# A nanobody on the helices of a LysR family regulator

The starting design was a 115-residue nanobody that rested all three CDR loops against a LysR family transcriptional regulator from Gammaproteobacteria. All structures and changes in binding described here were computed, with none measured.

Target sequence: MMNEPWQRLPALSLKQLQYFVTLAQLRHFTDTASRLAISQPALSSALRQIETVLGGKLVNRTAATVTLTELGAAILPHAQRILSVAQAAFSDMQQIVEAGGDGTVRIL

Starting nanobody: QVQLVESGGALVQPGGSLRLSCAASGFTFSPLVFRWYRQAPGKEREWVAGMDTETGRTSYEDSVKGRFTISRDDARNTVYLQMNSLKPEDTAVYYCNVLLFLDYWGQGTQVTVSS

Modelled complex:
């Protein structure tokens, strides 16, 4: 018997999760945006999109340091696991493409 | 297999210039960010410069702004760091870094700025 009700899949991207994980590591909006080579509005927009999907704030902002909310701290290990699995899977996919194709690779 | 190979490190005098290269291979998918890091003897590795692969937006650590320029040549799959007005405090092993989901690192190239 099939389980229900079905819910829509979360509209989260790996890029958004990467931005959140980087912010959690560096704890500063300005430094994080610099290390990602993006604008602060782009970083803030990515966080807002995750927060919309999850229904809660991930970070508290202060004048000195960004801290994680209870929700942010709870999801951080899951975001890290998702990125780790994605890295491993994409590495395997790169090997499959190399084994089956001409081996042309482009950065960008 | 993803590989990053840095080259161009040398001994130079203060005020001199160098261009470092990072040849990238084995990427089927575009990474998010190209970066340069450096590590001086007895210190932690520190971020130097970055470039967003989608927009080309660049960013720099304050002590290198106006002196260092990150760039790329898509035809050669190569990222560069142009270093001008070099100072003794720029002496370090310089690492190429690429962010896909996690970091990929090169082996490093030694830059020494000394009289």
């Amino acid at each position: 018997m099939m389980n229900e009700p079905w819910q829509r899949l979360p509209a989260l991207s790996l890029k958004q999760l990467q931005y959140f994980v980087t912010l959690a590591q560096l704890r500063h909006f300005t430094d994080t945006a610099s290390r990602l080579a993006i604008s602060q509005p782009a970083l803030s927009s990515a966080l807002r999109q995750i927060e919309t999907v999850l229904g809660g704030k991930l970070v508290n902002r202060t004048a000195a340091t960004v801290t994680l909310t209870e929700l942010g701290a709870a999801i951080l290990p899951h975001a890290q696991r998702i990125l780790s699995v994605a890295q491993a899977a994409f590495s395997d996919m790169q090997q499959i493409v190399e084994a089956g194709g001409d081996g042309t690779v482009r950065i960008l | 297999q993803v590989q990053l190979v840095e080259s161009g490190g040398a001994l130079v005098q203060p005020g001199g210039s160098l261009r470092l290269s990072c040849a990238a291979s084995g990427f089927t998918f575009s990474p998010l960010v190209f970066r340069w890091y450096r590590q001086a003897p007895g210190k932690e590795r520190e971020w130097v410069a970055g470039m967003d692969t989608e927009t080309g937006r660049t960013s720099y650590e304050d002590s290198v702004k106006g002196r260092f320029t990150i760039s790329r040549d898509d035809a050669r799959n190569t990222v560069y760091l142009q270093m001008n007005s070099l100072k003794p405090e720029d002496t370090a092993v310089y690492y190429c870094n690429v962010l896909l989901f996690l970091d990929y690192w090169g082996q490093g190239t030694q830059v020494t700025v000394s009289s």

Numbering is sequential along each chain, rather than following an antibody scheme. The binder's CDR3 lay against the target's helices near Q18 and Q87, while CDR2 met the target's K15 and its loop from A37 to S39. CDR1 spanned the two regions. Each variant was made from the best design so far, called the parent, and compared with it. Mutations always refer to the binder.

## CDR1 and CDR3

The first variant was G26A/V33M. G26 had grazed the target's Q94 and E98, and V33 had rested on its L36. The variant was predicted to bind far worse. M33 reached the target's R35 as well as L36, and A26 made a backbone hydrogen bond to Q94. However, the binder's own R35 lost its hydrogen bond to the backbone of the target's R35, suggesting that the longer methionine disturbed its neighbours.

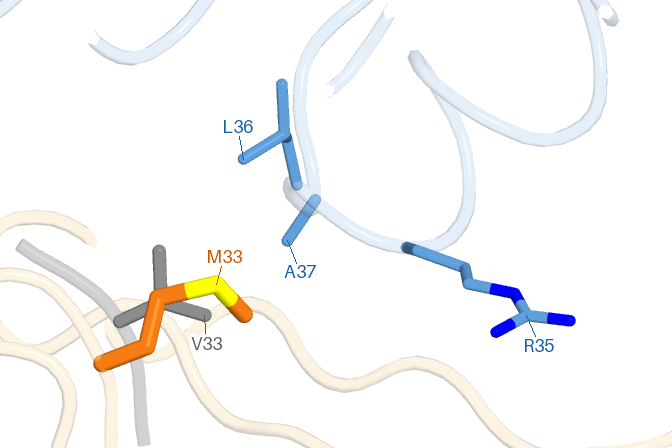
V33M beside the target's R35, L36 and A37, with the old side chain gray, the new one orange and target residues blue. Each close-up shows one of several predicted models, with close polar atoms joined by dashes; only those that persist from model to model count as bonds in the text.

G26I/Y104F changed the same glycine along with a tyrosine that hydrogen-bonded to the target's Q87. The modelled interaction got weaker. I26 only brushed Q94, and F104, lacking a hydroxyl, touched Q87 without the hydrogen bond. Either mutation could have been responsible.

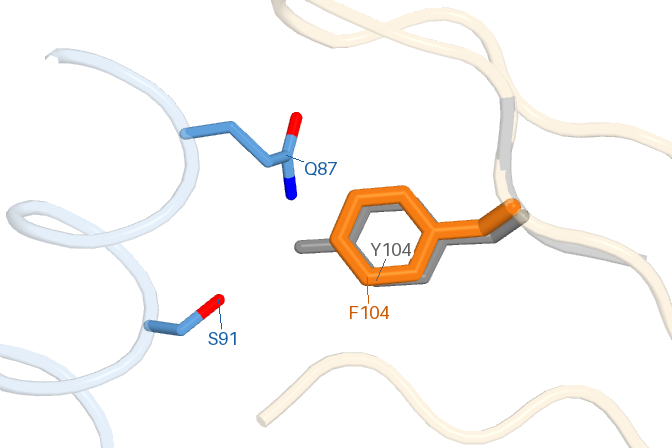
Y104F with the target's Q87 and S91.

In L100A/L102G, L100 had only skimmed the target's Q87, whereas L102 had lain against S84 and Q87, with a backbone hydrogen bond to the latter. This pair came out far behind in the prediction, with no reliable placement on the target. Trimming both leucines may have left CDR3 too flexible.

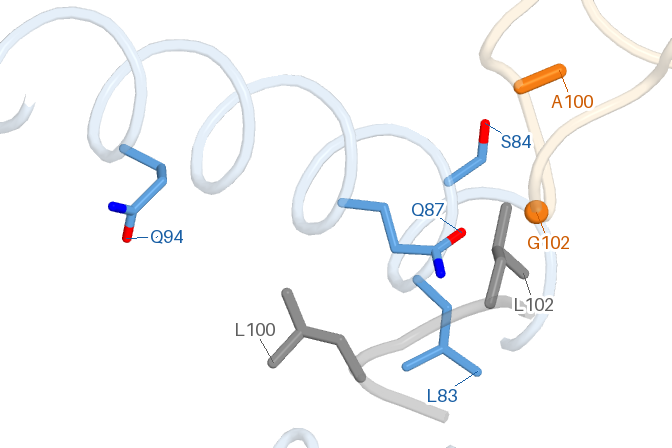
L102G and L100A near the target's L83, S84, Q87 and Q94.

E54P/L102M replaced that same L102 and the CDR2 glutamate that formed a salt bridge with the target's K15. It was predicted to be severely damaging, and its binding position was uncertain. Proline cannot pair with lysine and restricts the backbone, a plausible cause, though methionine's part was not isolated.

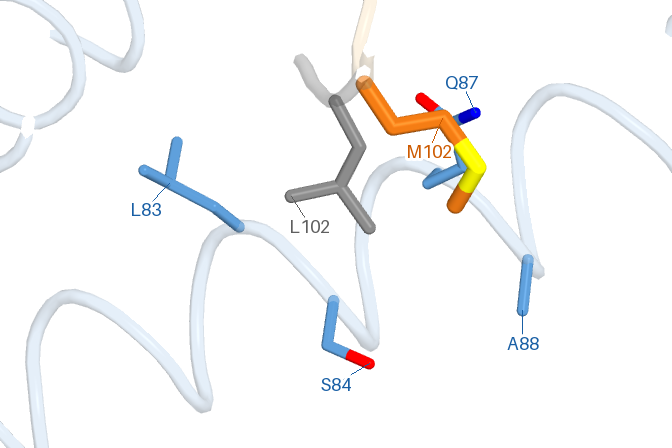
L102M, laid onto the parent's pose, near the target's L83, S84 and Q87.

S30T/V33P altered S30, which had no steady target contact, and the valine against the target's L36. Predicted binding fell sharply, and no dependable pose emerged. Proline lacks a backbone NH and may have distorted the strand leaving CDR1.

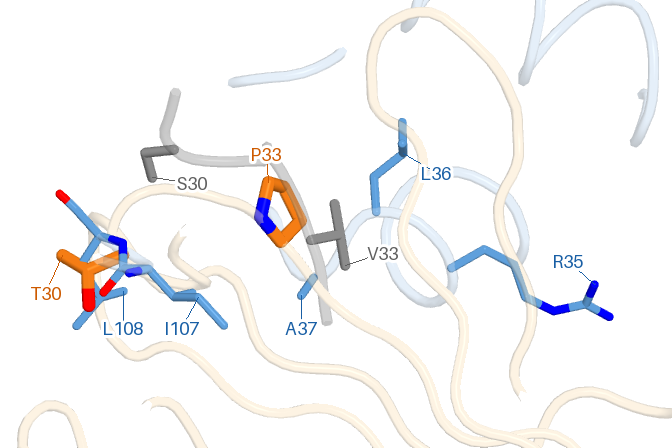
V33P and S30T, overlaid on the parent's pose, with the target's R35, L36 and A37.

F27S/F29R exchanged two CDR1 aromatics. F27 had just reached the target's Q94, while F29 had sat against F90 and Q94. The modelled interaction became much weaker, leaving the docking unclear. A charged arginine probably suited the F90 surface poorly, and F27 may have supported the loop's shape.

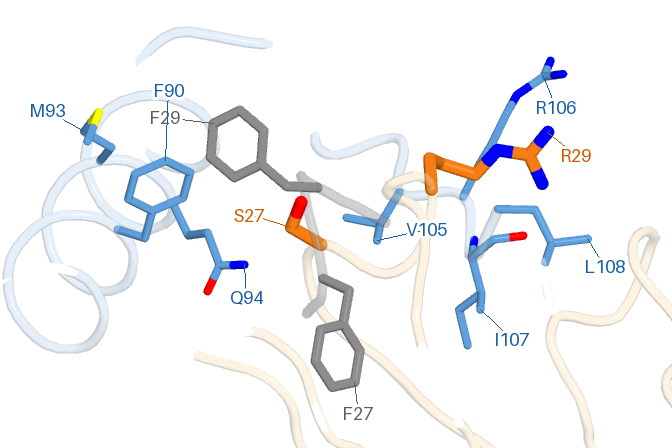
F29R and F27S, placed on the parent's pose, with the target's F90, M93 and Q94.

## CDR2 and the neighbouring loops

R57K/L102G combined a change to the arginine lying along the target's A37, I38 and S39 with removal of the leucine side chain beside S84 and Q87. It was predicted to bind much worse. K57 no longer reached S39, G102 made only faint contact, and the binder's F101 lost its backbone hydrogen bond to the target's Q18. Keeping the positive charge was not enough, perhaps because glycine loosened CDR3.

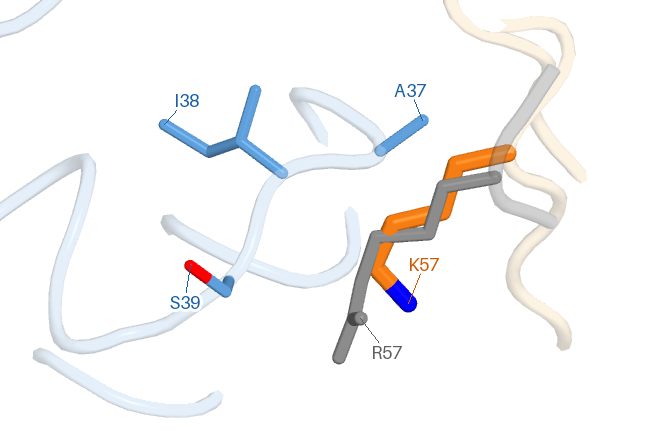
R57K against the target's A37, I38 and S39.

S30D/T53S changed two residues that had no steady contact with the target. The pair was predicted to be advantageous and became the parent. Neither new residue held a steady contact either, although the binder's L32 now also touched the target's Y19. An indirect effect on loop shape is possible, but the contacts did not explain the gain.

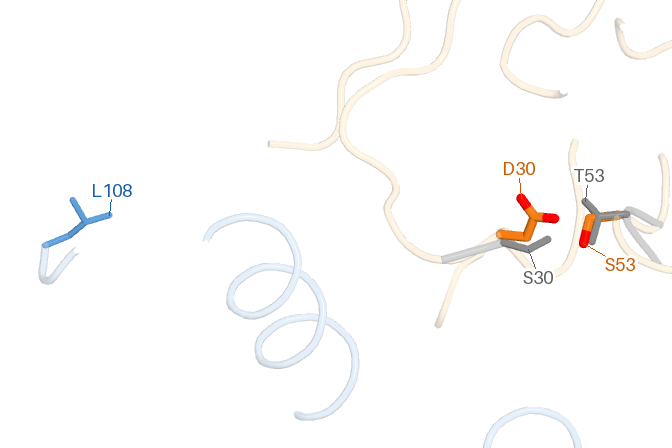
S30D and T53S, shown with the target's L108.

On this parent, L32Y/E54Q replaced the leucine nestled against the target's K15, Q18 and Y19 and the glutamate paired with K15. The prediction put it far behind. Y32 lay against the target's F90 instead, and neutral Q54 only grazed K15. The ring may have been too bulky for the leucine's site, and losing the salt bridge probably added to the cost.

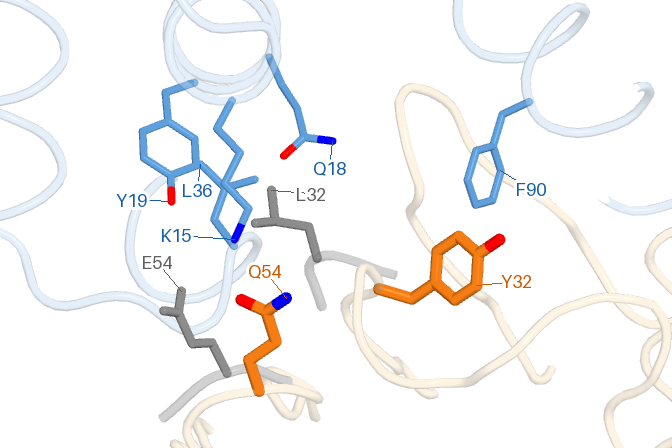
L32Y and E54Q among the target's K15, Q18, Y19 and F90.

## The tip of CDR3

F101L/L102G changed L102 beside the target's S84 and Q87, plus a phenylalanine surrounded by the target's L14, L83, A86, Q87 and F90. The modelled interaction got far weaker. L101 kept most of those neighbours but lost L83 and the backbone hydrogen bond that F101 made to Q87 in this parent. G102 scarcely engaged the target. Leucine may have underfilled the pocket, although every variant with G102 fared badly, so it cannot take the blame alone.

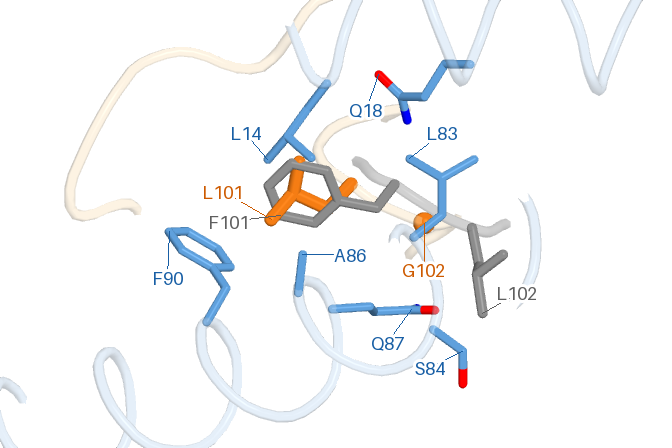
F101L and L102G with the target's L14, L83, S84, A86, Q87 and F90.

Next came G26S/L102H. In this parent, G26 made a backbone hydrogen bond to the target's Q94, and L102 still met S84 and Q87. The variant came out ahead in the prediction and was carried forward. S26 only brushed Q94 and E98, while H102 rested on Q87 without the leucine's backbone hydrogen bond. Histidine's polar ring might suit the glutamine, but the thinner contacts offered no clear explanation.

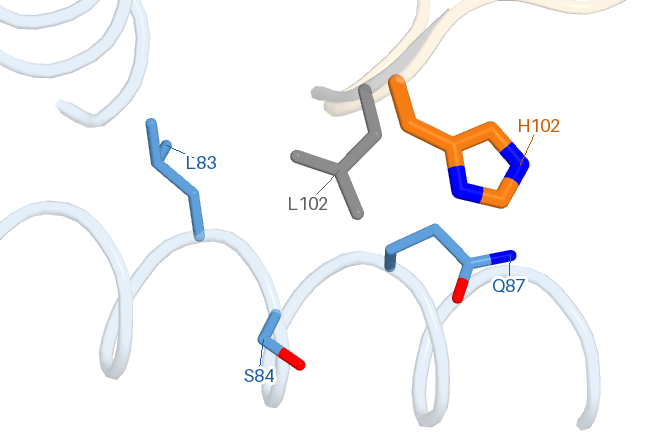
L102H beside the target's L83, S84 and Q87.

## CDR2 and the target's loop

R57H/S59I, built on the new parent, changed two hydrogen-bonding residues. R57 had bonded to the backbone of the target's I38, and S59 to that of its S34. The pair was predicted to be highly damaging, and the complex could not be modelled with confidence. Histidine lacks arginine's reach and isoleucine has no hydroxyl, so both bonds were probably at risk.

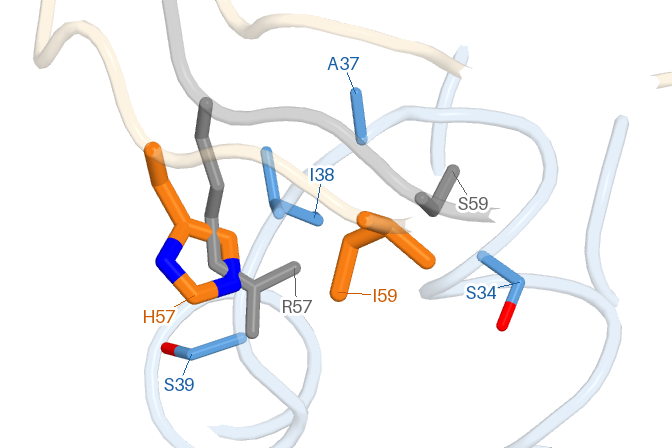
R57H and S59I near the target's S34, A37, I38 and S39.

S59T/Y104W revisited that serine together with the tyrosine bonded to the target's Q87. It was predicted to be tolerated, with about the same binding, and the parent stayed. T59 kept the bond to the target's S34, consistent with its retained hydroxyl, and also touched A37. W104 merely skimmed Q87. The tyrosine's hydrogen bond thus seemed dispensable here, unless threonine offset its loss.

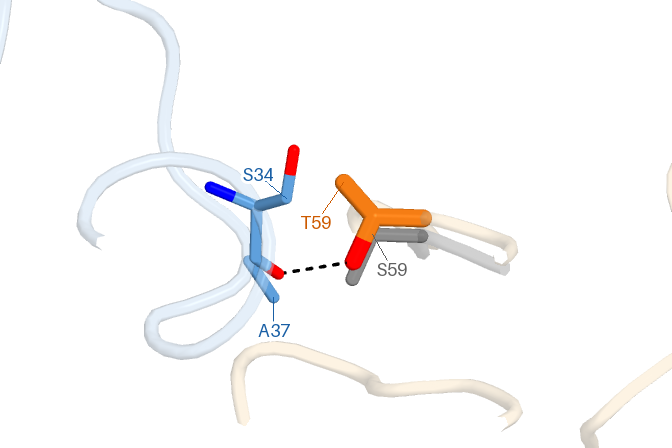
S59T with the target's S34 and A37.

## The pocket and the centre of the interface

L100V/F101Y altered the leucine at the fringe of the target's Q87 and the phenylalanine in the pocket lined by L14, L83, A86 and F90. It was predicted to bind far worse, with no trustworthy pose. The largely nonpolar pocket may have had no room or partner for a hydroxyl, though valine could also have reshaped the loop.

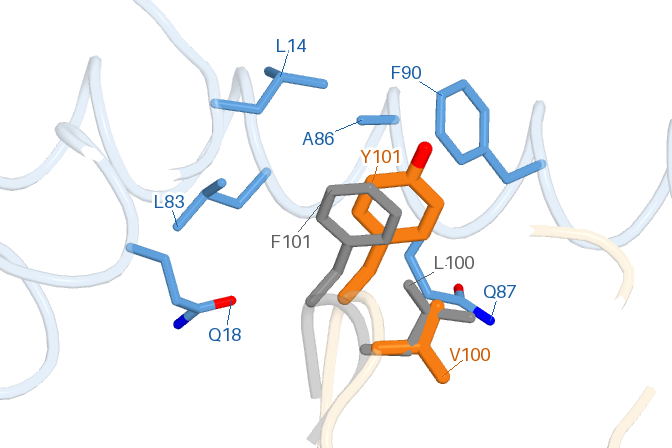
F101Y and L100V, superposed on the parent's pose, with the target's L14, L83, A86, Q87 and F90.

In R35Y/M51F, the binder's R35 had hydrogen-bonded to the backbone of the target's R35, and M51 had lightly touched the target's A37. The modelled interaction weakened greatly and the placement became unreliable. Tyrosine probably could not reproduce arginine's bond, while phenylalanine may have crowded the base of CDR2.

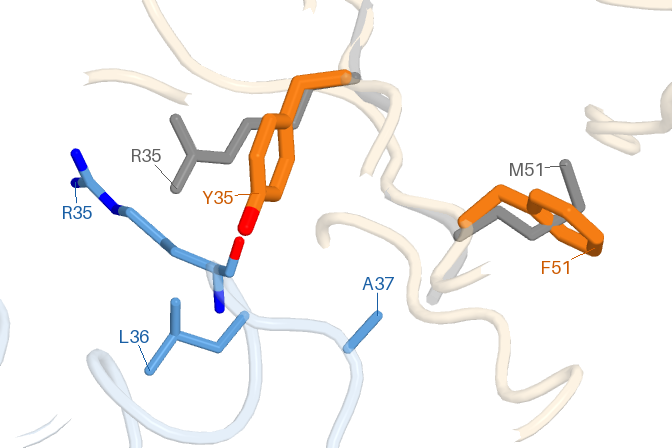
R35Y and M51F, laid onto the parent's pose, beside the target's R35, L36 and A37.

V33F/H102Q replaced the valine against the target's L36 and the histidine against its Q87. This variant fell far behind in the prediction and had no well-defined pose. Every replacement of V33 had now accompanied a large loss, suggesting a tight fit for valine, although none was tested alone.

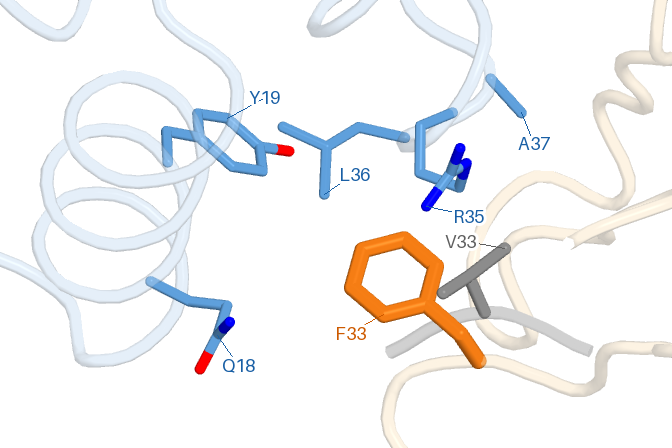
V33F with the target's Q18, Y19, R35, L36 and A37.

## What this target wants from a binder

The best design overall carried G26S/S30D/T53S/L102H and was predicted to bind far better than the start.

Final nanobody: QVQLVESGGALVQPGGSLRLSCAASSFTFDPLVFRWYRQAPGKEREWVAGMDSETGRTSYEDSVKGRFTISRDDARNTVYLQMNSLKPEDTAVYYCNVLLFHDYWGQGTQVTVSS

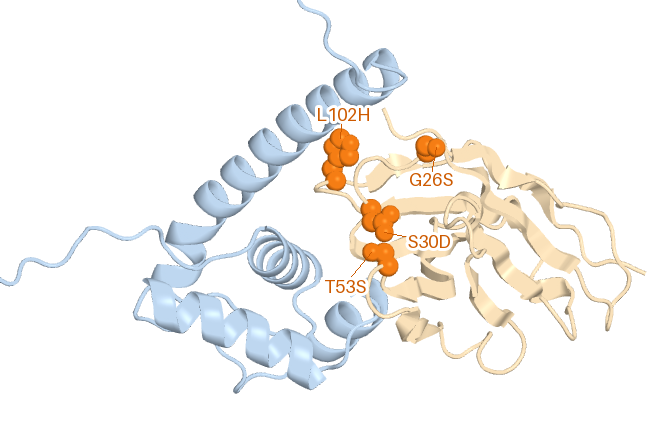
The final complex, with the target pale blue, the binder pale orange and side chains that differ from the start as orange spheres.

Because mutations came in pairs, preferences at single positions remain inferences. The predictions favored keeping the binder's nonpolar contacts: F101 in the target's L14, L83, A86 and F90 pocket, F29 against F90 and M93, L32 beside Q18 and Y19, and compact V33 against L36.

Around these, they favored an acidic residue at binder position 54 facing the target's K15, and arginines at 35 and 57 and a small hydroxyl side chain at 59 to bond with the target's backbone. The predicted gains came with small polar residues at peripheral positions 26, 30 and 53, and with histidine at 102 beside the target's Q87.

The predictions argued against glycine at binder position 102, proline at 33 or 54, added bulk at 32 or 33, and charge at 29. They also favored leaving F101 alone, since neither leucine nor tyrosine appeared in a variant that matched its parent.